The target is holo-[acyl-carrier-protein] synthase from a Syntrophomonadaceae bacterium, an enzyme that attaches the phosphopantetheine arm to acyl carrier protein. Its site is largely an exposed face of β-strands, mixing greasy and polar side chains, with a loop and part of a helix at its margins.

Target sequence: MIGIDLIEIERLKAAMLRTGRFKTRVFTPDEISYCESKANPYQSFAARFAAREAFRKLHPSFTAGIQYHEVEVAVGPEGRPFFKLHGEALVRVEKLNIGHIDLSLSHAGDYAMAAAVAVVEYKGG

Starting minibinder, 63 residues: MKRRLRVTVKLPDGRELSFEQIADAEEYAAPNLGGYSYAEFVAELLADHFKDYGDVEVTAEID

The predicted pose of the binder on its target:
């Protein structure tokens, strides 16, 4: 299963600047701290918003009822992003027997892109 | 109008993984994507992501 999303960076920046509540409703404190430490914070925010949208596209059961903060993007030891799932997002992933979700982030031109890739694991029956 | 993005990942051992996403055509439109088409950028992104697993070939098409 795959989910891919592309976000126009300036559109996300405009939404965030319109009200500070967008930032805190969508992103976790750790994500905000990480993104604001970067030379180009809005690229990093846009990539993480795209990651949330890519996650929702992985499976029909992810399209509704999952809060933004439940699909956190964390950064591993070598700077590689990964999903840190909470709440309903985590419950639904476990219910589908998804063992791992690969996450890739990048940007080009006016856009940030996220790709989420998952393979359902066969568990002993 | 719905369009289909189809992604194929060829692993170094010869196995192939196939994925698809169906979305409205406008979701695949990106007039300034740094010289990439949408499909090209997807393929580049995933190939770079998987490079530590060996020579991985990724193709992407929107039909």

The binder's second helix lies across target Ile4, Leu6, Ser104, Ser106 and Met113. Its second strand runs beside target Ile2 and Ile4, and a loop meets target Asp110 and Tyr111. All structures and binding effects here come from computation, not experiment, and may be mistaken. Every mutation is in the binder, and each mutant is built on and compared with the reference, the best design so far.

The mutant p.Glu27Leu + p.Leu33Met is predicted to impair binding. Glu27, in the first helix, forms a salt bridge with target Lys57, although it also lies near the like-charged target Asp5. Loop residue Leu33 rests against target Leu6 and Tyr111. Leucine cannot keep the bridge and methionine is more flexible, but the mutant cannot be placed reliably, so neither can be singled out.

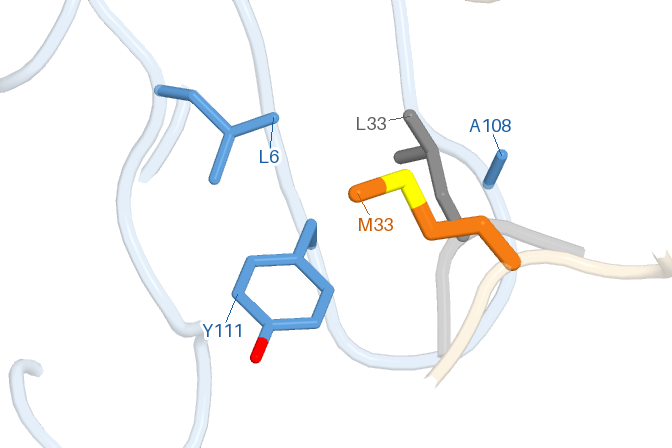
The p.Leu33Met site with target Leu6, Ala108 and Tyr111; close-ups show the old side chain in gray, the new in orange and target residues in blue. Throughout, dashed lines are the polar contacts of just the one model drawn; some don't hold up in repeat predictions, and the text doesn't count them.

With p.Glu26Ser, also in the first helix, the design outperforms the reference in silico and replaces it. The glutamate has no lasting contact with the target, and the serine only grazes target Leu6 and Tyr111. A smaller, uncharged residue may sit more easily near this hydrophobic patch.

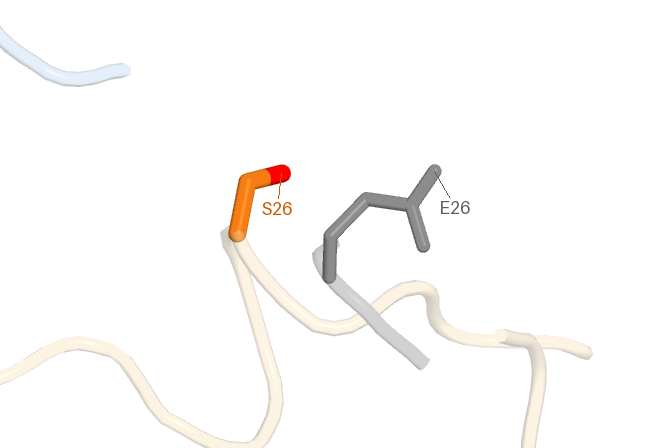
The p.Glu26Ser site, with the old binder laid onto the new pose and no target residue near enough to draw.

Combining p.Phe19Tyr + p.Gln21Arg + p.Tyr38Arg + p.Leu46Val is predicted to destabilize the complex severely. In the reference's second strand, Phe19 covers target Ile2 and Ile4, while Gln21 hydrogen-bonds to that Ile4's backbone and touches target Lys57. In the second helix, Tyr38 meets target Leu6 and Met113, and Leu46 meets target Ile4. No dependable pose emerges. Arginines beside a lysine and on a greasy surface are plausible liabilities.

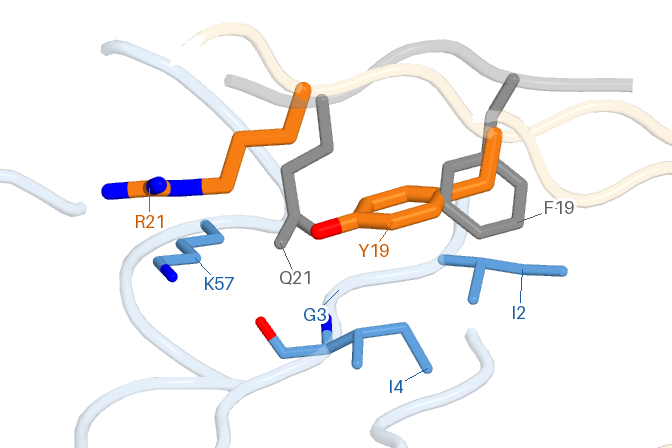
The p.Gln21Arg and p.Phe19Tyr sites with target Ile2, Gly3, Ile4 and Lys57, the mutant laid onto the earlier pose.

Next, p.Arg15Asp + p.Leu33Met + p.Leu46Phe + p.Tyr53Leu is predicted to diminish binding sharply. Arg15, in the second strand, only brushes target Tyr122, and Tyr53, in the second helix, has no stable partner. Leu33 and Leu46 lie against target Tyr111 and Ile4, respectively. A bulky phenylalanine might crowd the interface, but the mutant's position is too uncertain to tell.

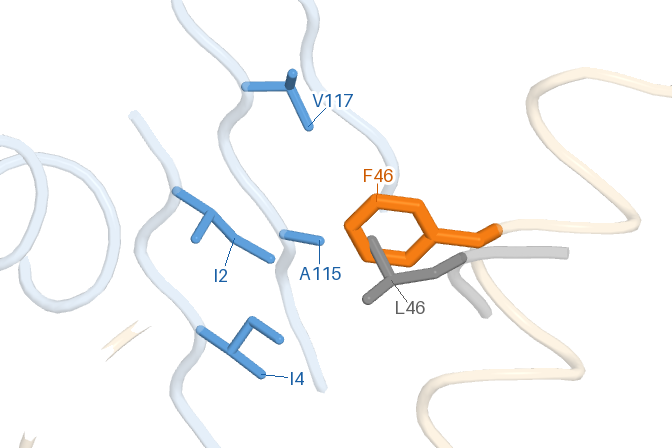
The p.Leu46Phe site with target Ile2, Ile4, Ala115 and Val117.

The pair p.Leu11Arg + p.Phe19Met underperforms in silico. Position 11, in the first strand, stays out of steady contact. Met19 keeps target Ile2 and reaches target Met1 and Val117, but gives up target Ile4. Binder Leu5, Val7 and Pro31 gain contacts, while Leu45 leaves target Ala114 and Ala115 and Gln21 leaves target Lys57. The new contacts may not compensate, or the arginine may disturb the binder's own fold.

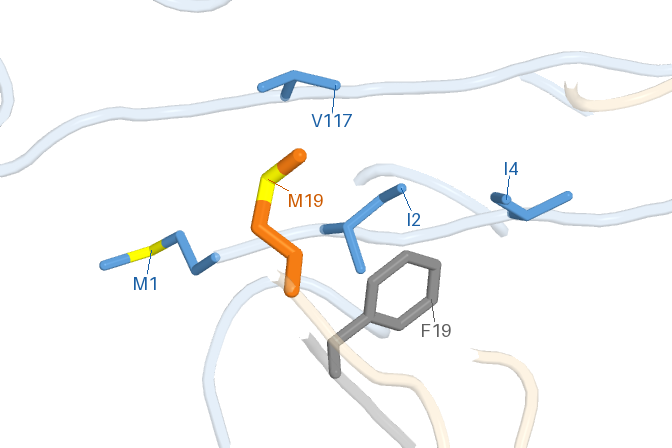
The p.Phe19Met site with target Met1, Ile2, Ile4 and Val117.

Introducing p.Phe19Gln + p.Leu45Ala is predicted to impair binding. Gln19 hydrogen-bonds to the target backbone at Ile2 and Lys57 but no longer covers target Ile4. In the second helix, Leu45 nestles against target Ser104, Met113, Ala114 and Ala115, whereas alanine hardly reaches the sheet. Binder Tyr38 also loses target Met113. The added hydrogen bonds apparently do not repay the lost hydrophobic contact.

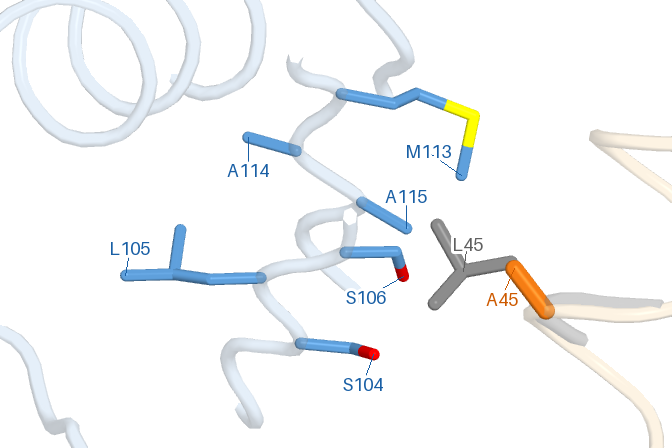
The p.Leu45Ala site with target Ser104, Leu105, Ser106, Met113, Ala114 and Ala115.

In the second helix, p.Val42Leu + p.His49Leu is predicted to destabilize the complex. Leu42 touches target Ile4 and Met113, as valine does. Leu49 keeps the histidine's neighbors, target Asp102, Ser104 and Val117, and adds target Leu103, but cannot hydrogen-bond to the serine. Binder Gln21 and Leu46 both lose their packing against target Ile4, perhaps because the larger residue at 42 nudges them away.

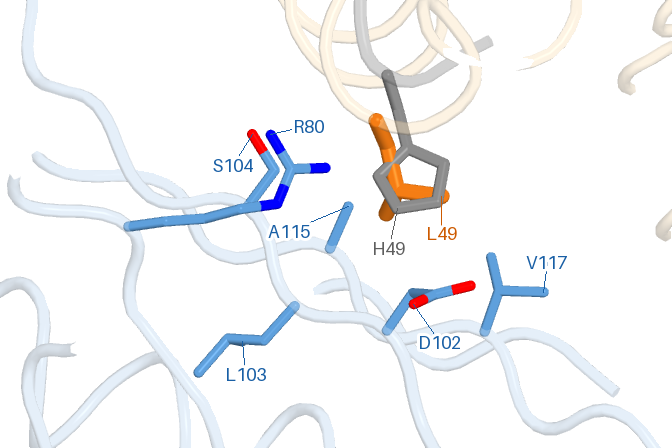
The p.His49Leu site with target Arg80, Asp102, Leu103, Ser104, Ala115 and Val117.

The mutant p.Tyr36Met + p.Glu61Ser is predicted to improve binding and becomes the reference. In the loop, Tyr36 leans on target Ala108, which methionine only skims. Position 61, in the third strand, has no steady target contact either way. The contacts do not explain the gain.

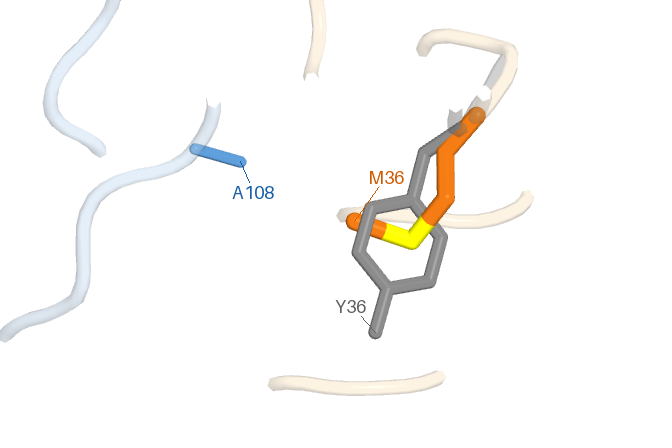
The p.Tyr36Met site with target Ala108.

A single mutation in the second strand, p.Asp24Glu, is predicted to diminish binding greatly. Asp24 has no regular partner on the target, yet lengthening it while keeping its charge leaves no credible pose. Any structural cause is probably indirect, perhaps in how the strand leads into the first helix.

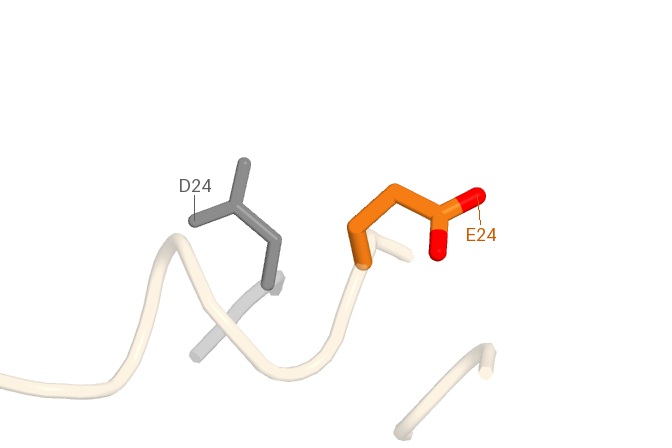
The p.Asp24Glu site, with the mutant laid onto the earlier pose and no target residue near enough to draw.

Tried together, p.Val9Ile + p.Asp24Glu underperforms by a wide margin in silico. Val9, in the first strand, also lacks steady target contact, and again the binder finds no reliable placement. Since p.Asp24Glu alone does similar harm, this says little about the isoleucine.

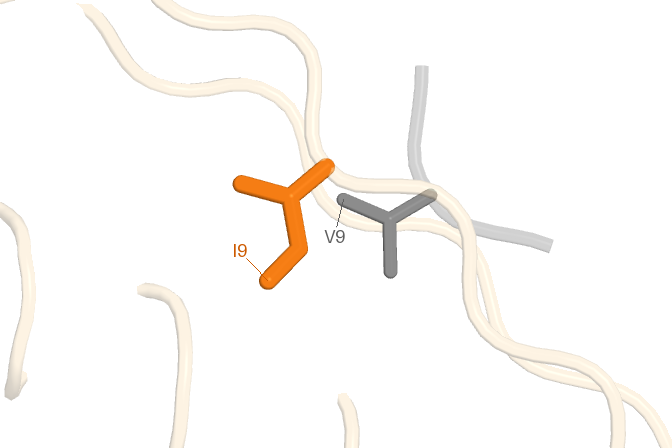
The p.Val9Ile site, with no target residue near enough to draw.

Shortening a first-helix side chain with p.Glu27Asp is predicted to destabilize the complex strongly. The glutamate's salt bridge to target Lys57 disappears, and aspartate makes only glancing contact with that lysine and target Leu6. The charge is unchanged, so reach may matter here, as may aspartate's poorer fit in helices.

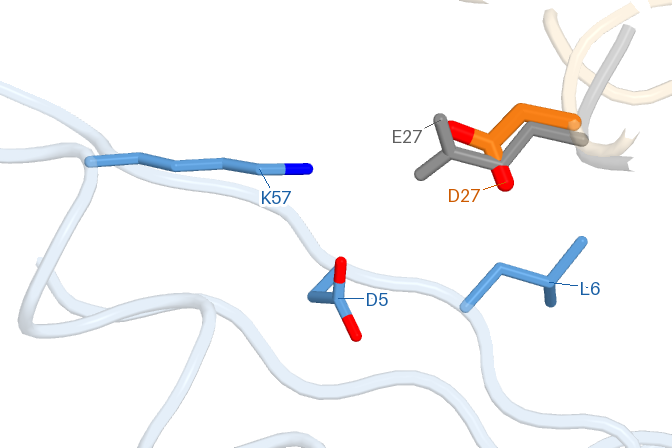
The p.Glu27Asp site with target Asp5, Leu6 and Lys57.

The combination p.Val9Ile + p.Ala23Val is predicted to boost binding and is carried forward. Ile9 now lightly touches target Ile2, position 23 in the second strand still has no steady contact, and binder Val42 loses target Ile4. Such small shifts hardly explain the gain. Both new residues suit β-strands and may firm up the binder's sheet.

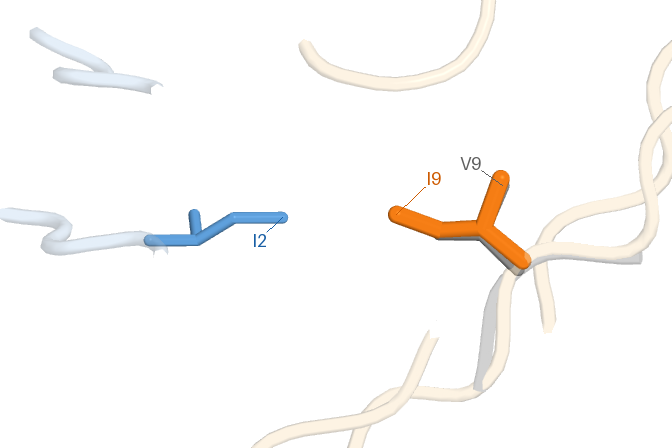
The p.Val9Ile site with target Ile2.

On this reference, p.Asp24Glu is predicted to leave binding essentially unchanged and is not kept. Neither side chain engages the target consistently. This mutant differs from the earlier p.Val9Ile + p.Asp24Glu only by Val23, which suggests that the valine makes its neighbor more tolerant of change.

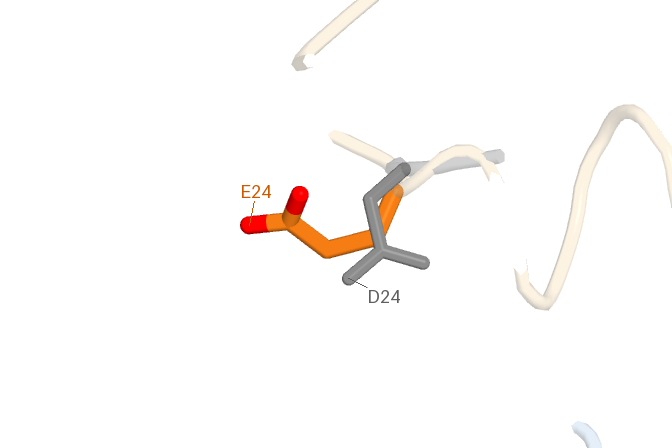
The p.Asp24Glu site, with no target residue near enough to draw.

The set p.Ser37Thr + p.Leu45Val + p.Ala47Lys + p.His49Leu is predicted to stabilize the complex and becomes the reference. Loop position 37 and helix position 47 make no lasting target contact. Val45 retains only target Met113, while Leu49 trades the hydrogen bond to target Ser104 for wider coverage that adds target Leu103, Ala115 and Ala116. Elsewhere, binder Glu27 swaps its salt bridge for contact with target Leu6, Pro31 gains target Tyr111, and Val42 regains target Ile4 as Phe19 and Leu46 leave it. Leu49 earlier appeared in a losing mutant, so a smaller neighbor at 45 may let it settle, though no mutant isolates this.

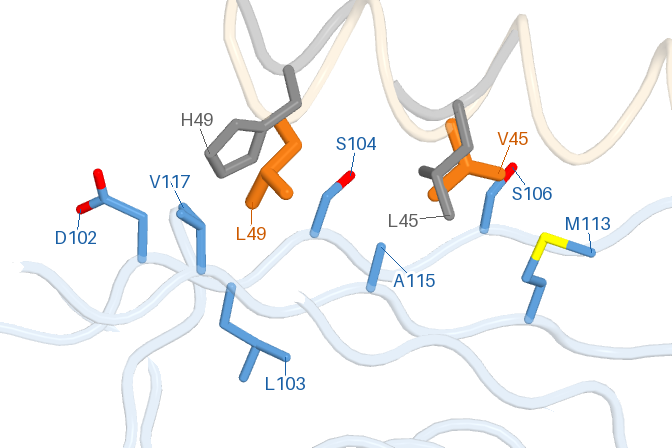
The p.His49Leu and p.Leu45Val sites with target Asp102, Leu103, Ser104, Ser106, Met113, Ala115 and Val117.

Making p.Phe19Leu + p.Tyr38Phe is predicted to impair binding. Leu19 still meets target Ile2, and Phe38 still meets target Leu6 and Met113. Binder Glu27 recovers its salt bridge but leaves target Leu6, while Leu49 loses target Ala116 and Phe50 loses target Ile2. Removing the ring at 19 or the hydroxyl at 38 may shift the fit, and the restored bridge is not enough to offset the cost.

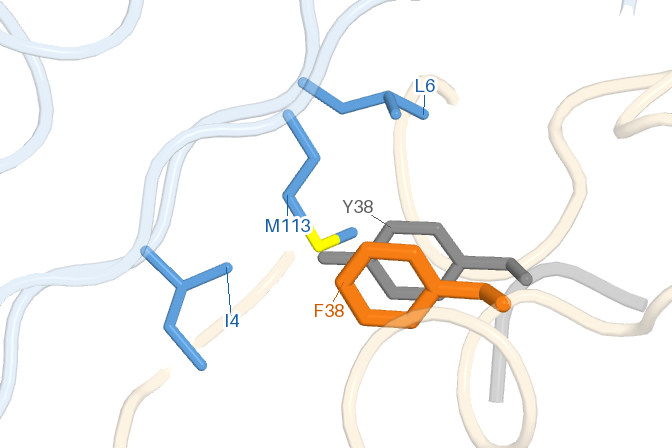
The p.Tyr38Phe site with target Ile4, Leu6 and Met113.

In the loop, p.Ala30Gly is predicted to diminish binding drastically. The alanine's methyl group sits against target Tyr111, and without it no trustworthy pose is found. Glycine removes that contact and probably loosens the loop as well.

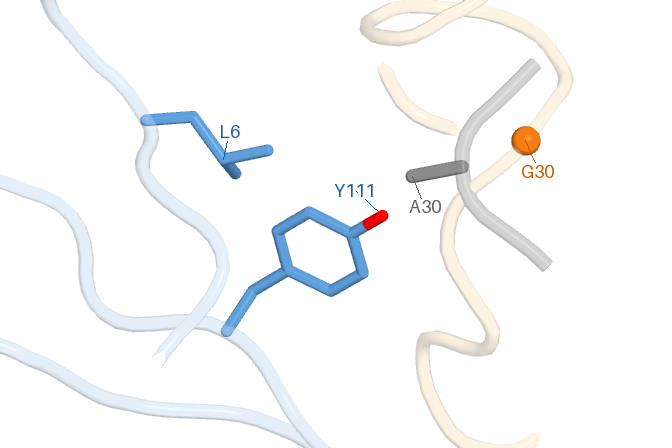
The p.Ala30Gly site with target Leu6 and Tyr111.

The mutant p.Ala30Leu + p.Lys51Arg heavily underperforms in silico. Leu30 touches target Leu6 as well as Tyr111, but binder Glu27 loses that leucine, and Gln21 loses both its hydrogen bond and its packing at target Ile4. In the second helix, Lys51 already lies near the like-charged target Arg80, and arginine presses against it. Crowding at 30, repulsion at 51 or both could be responsible.

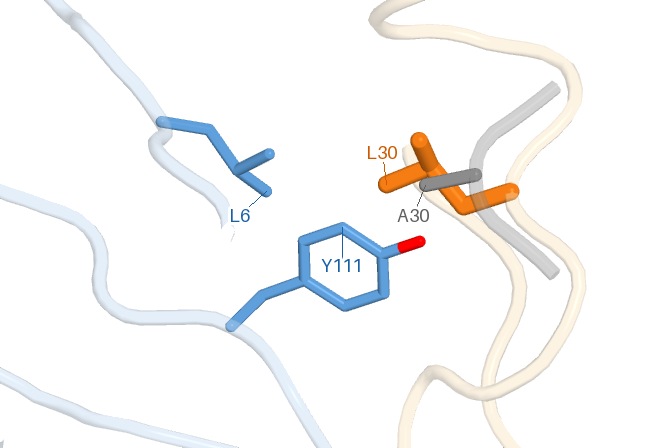
The p.Ala30Leu site with target Leu6 and Tyr111.

In the first strand, p.Leu5Phe + p.Ile9Lys is predicted to destabilize the complex markedly. Leu5 and Ile9 just reach target Ile4 and Ile2, respectively, and neither replacement holds a contact. Binder Glu27 gains a hydrogen bond to the backbone of target Leu6. Such faint losses seem too small to explain the result, so disturbed packing within the binder may contribute.

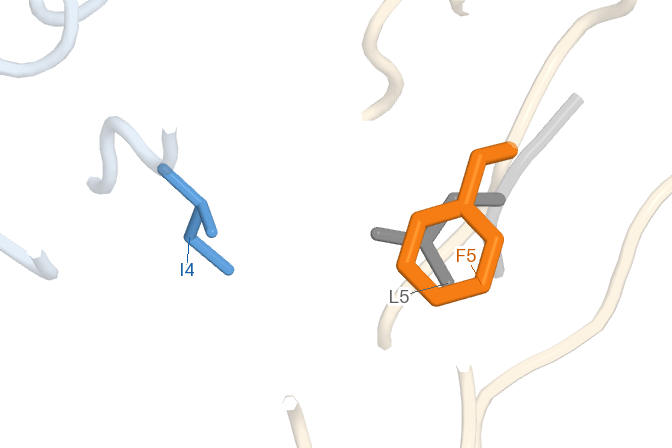
The p.Leu5Phe site with target Ile4.

The best design overall carries p.Val9Ile + p.Ala23Val + p.Glu26Ser + p.Tyr36Met + p.Ser37Thr + p.Leu45Val + p.Ala47Lys + p.His49Leu + p.Glu61Ser. It far outperforms the starting design in silico, and its interface is modelled with confidence.

Final sequence: MKRRLRVTIKLPDGRELSFEQIVDASEYAAPNLGGMTYAEFVAEVLKDLFKDYGDVEVTASID

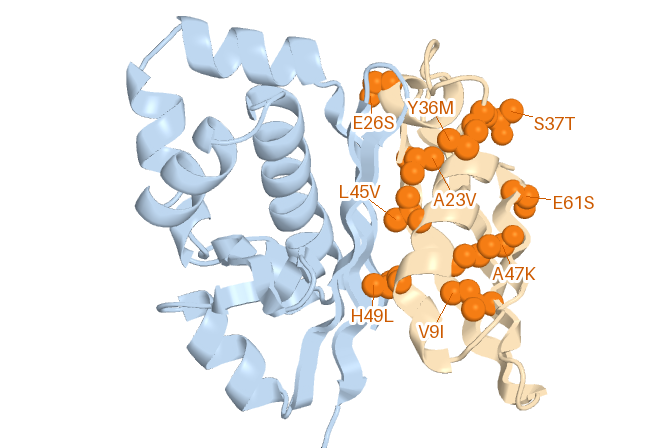
The whole final complex, with the target pale blue, the binder pale orange and side chains that differ from the start as orange spheres.

The predictions favor a binder that covers this target's sheet with well-fitted hydrophobic side chains. In the second helix, aromatic Tyr38 and Phe41 lie over target Leu6 and Met113, with compact valines at 42 and 45 beside them. Leu49 and Phe50 extend the cover to target Val117, and Phe19 meets target Ile2. The loop favors a small alanine at 30, which joins Pro31 and Leu33 around target Tyr111.

Polar residues anchor the edges: binder Gln21 to the backbone of target Ile4, Asn32 to target Asp110, Asp48 to target Ser104, and Asp52 to target Arg80. Position 27 does best as glutamate, even without its salt bridge, and position 26 prefers serine to glutamate.

The predictions argue against glycine at 30 and aspartate at 27. Less firmly, because these changes came with others, they discourage replacing Phe19 or Leu33, enlarging 30 or 42, shrinking 45 to alanine, putting charge at 9 or 38, and pushing a positive side chain toward target Arg80. Positions with little target contact also deserve attention, and a mutation's predicted effect can depend on its neighbors.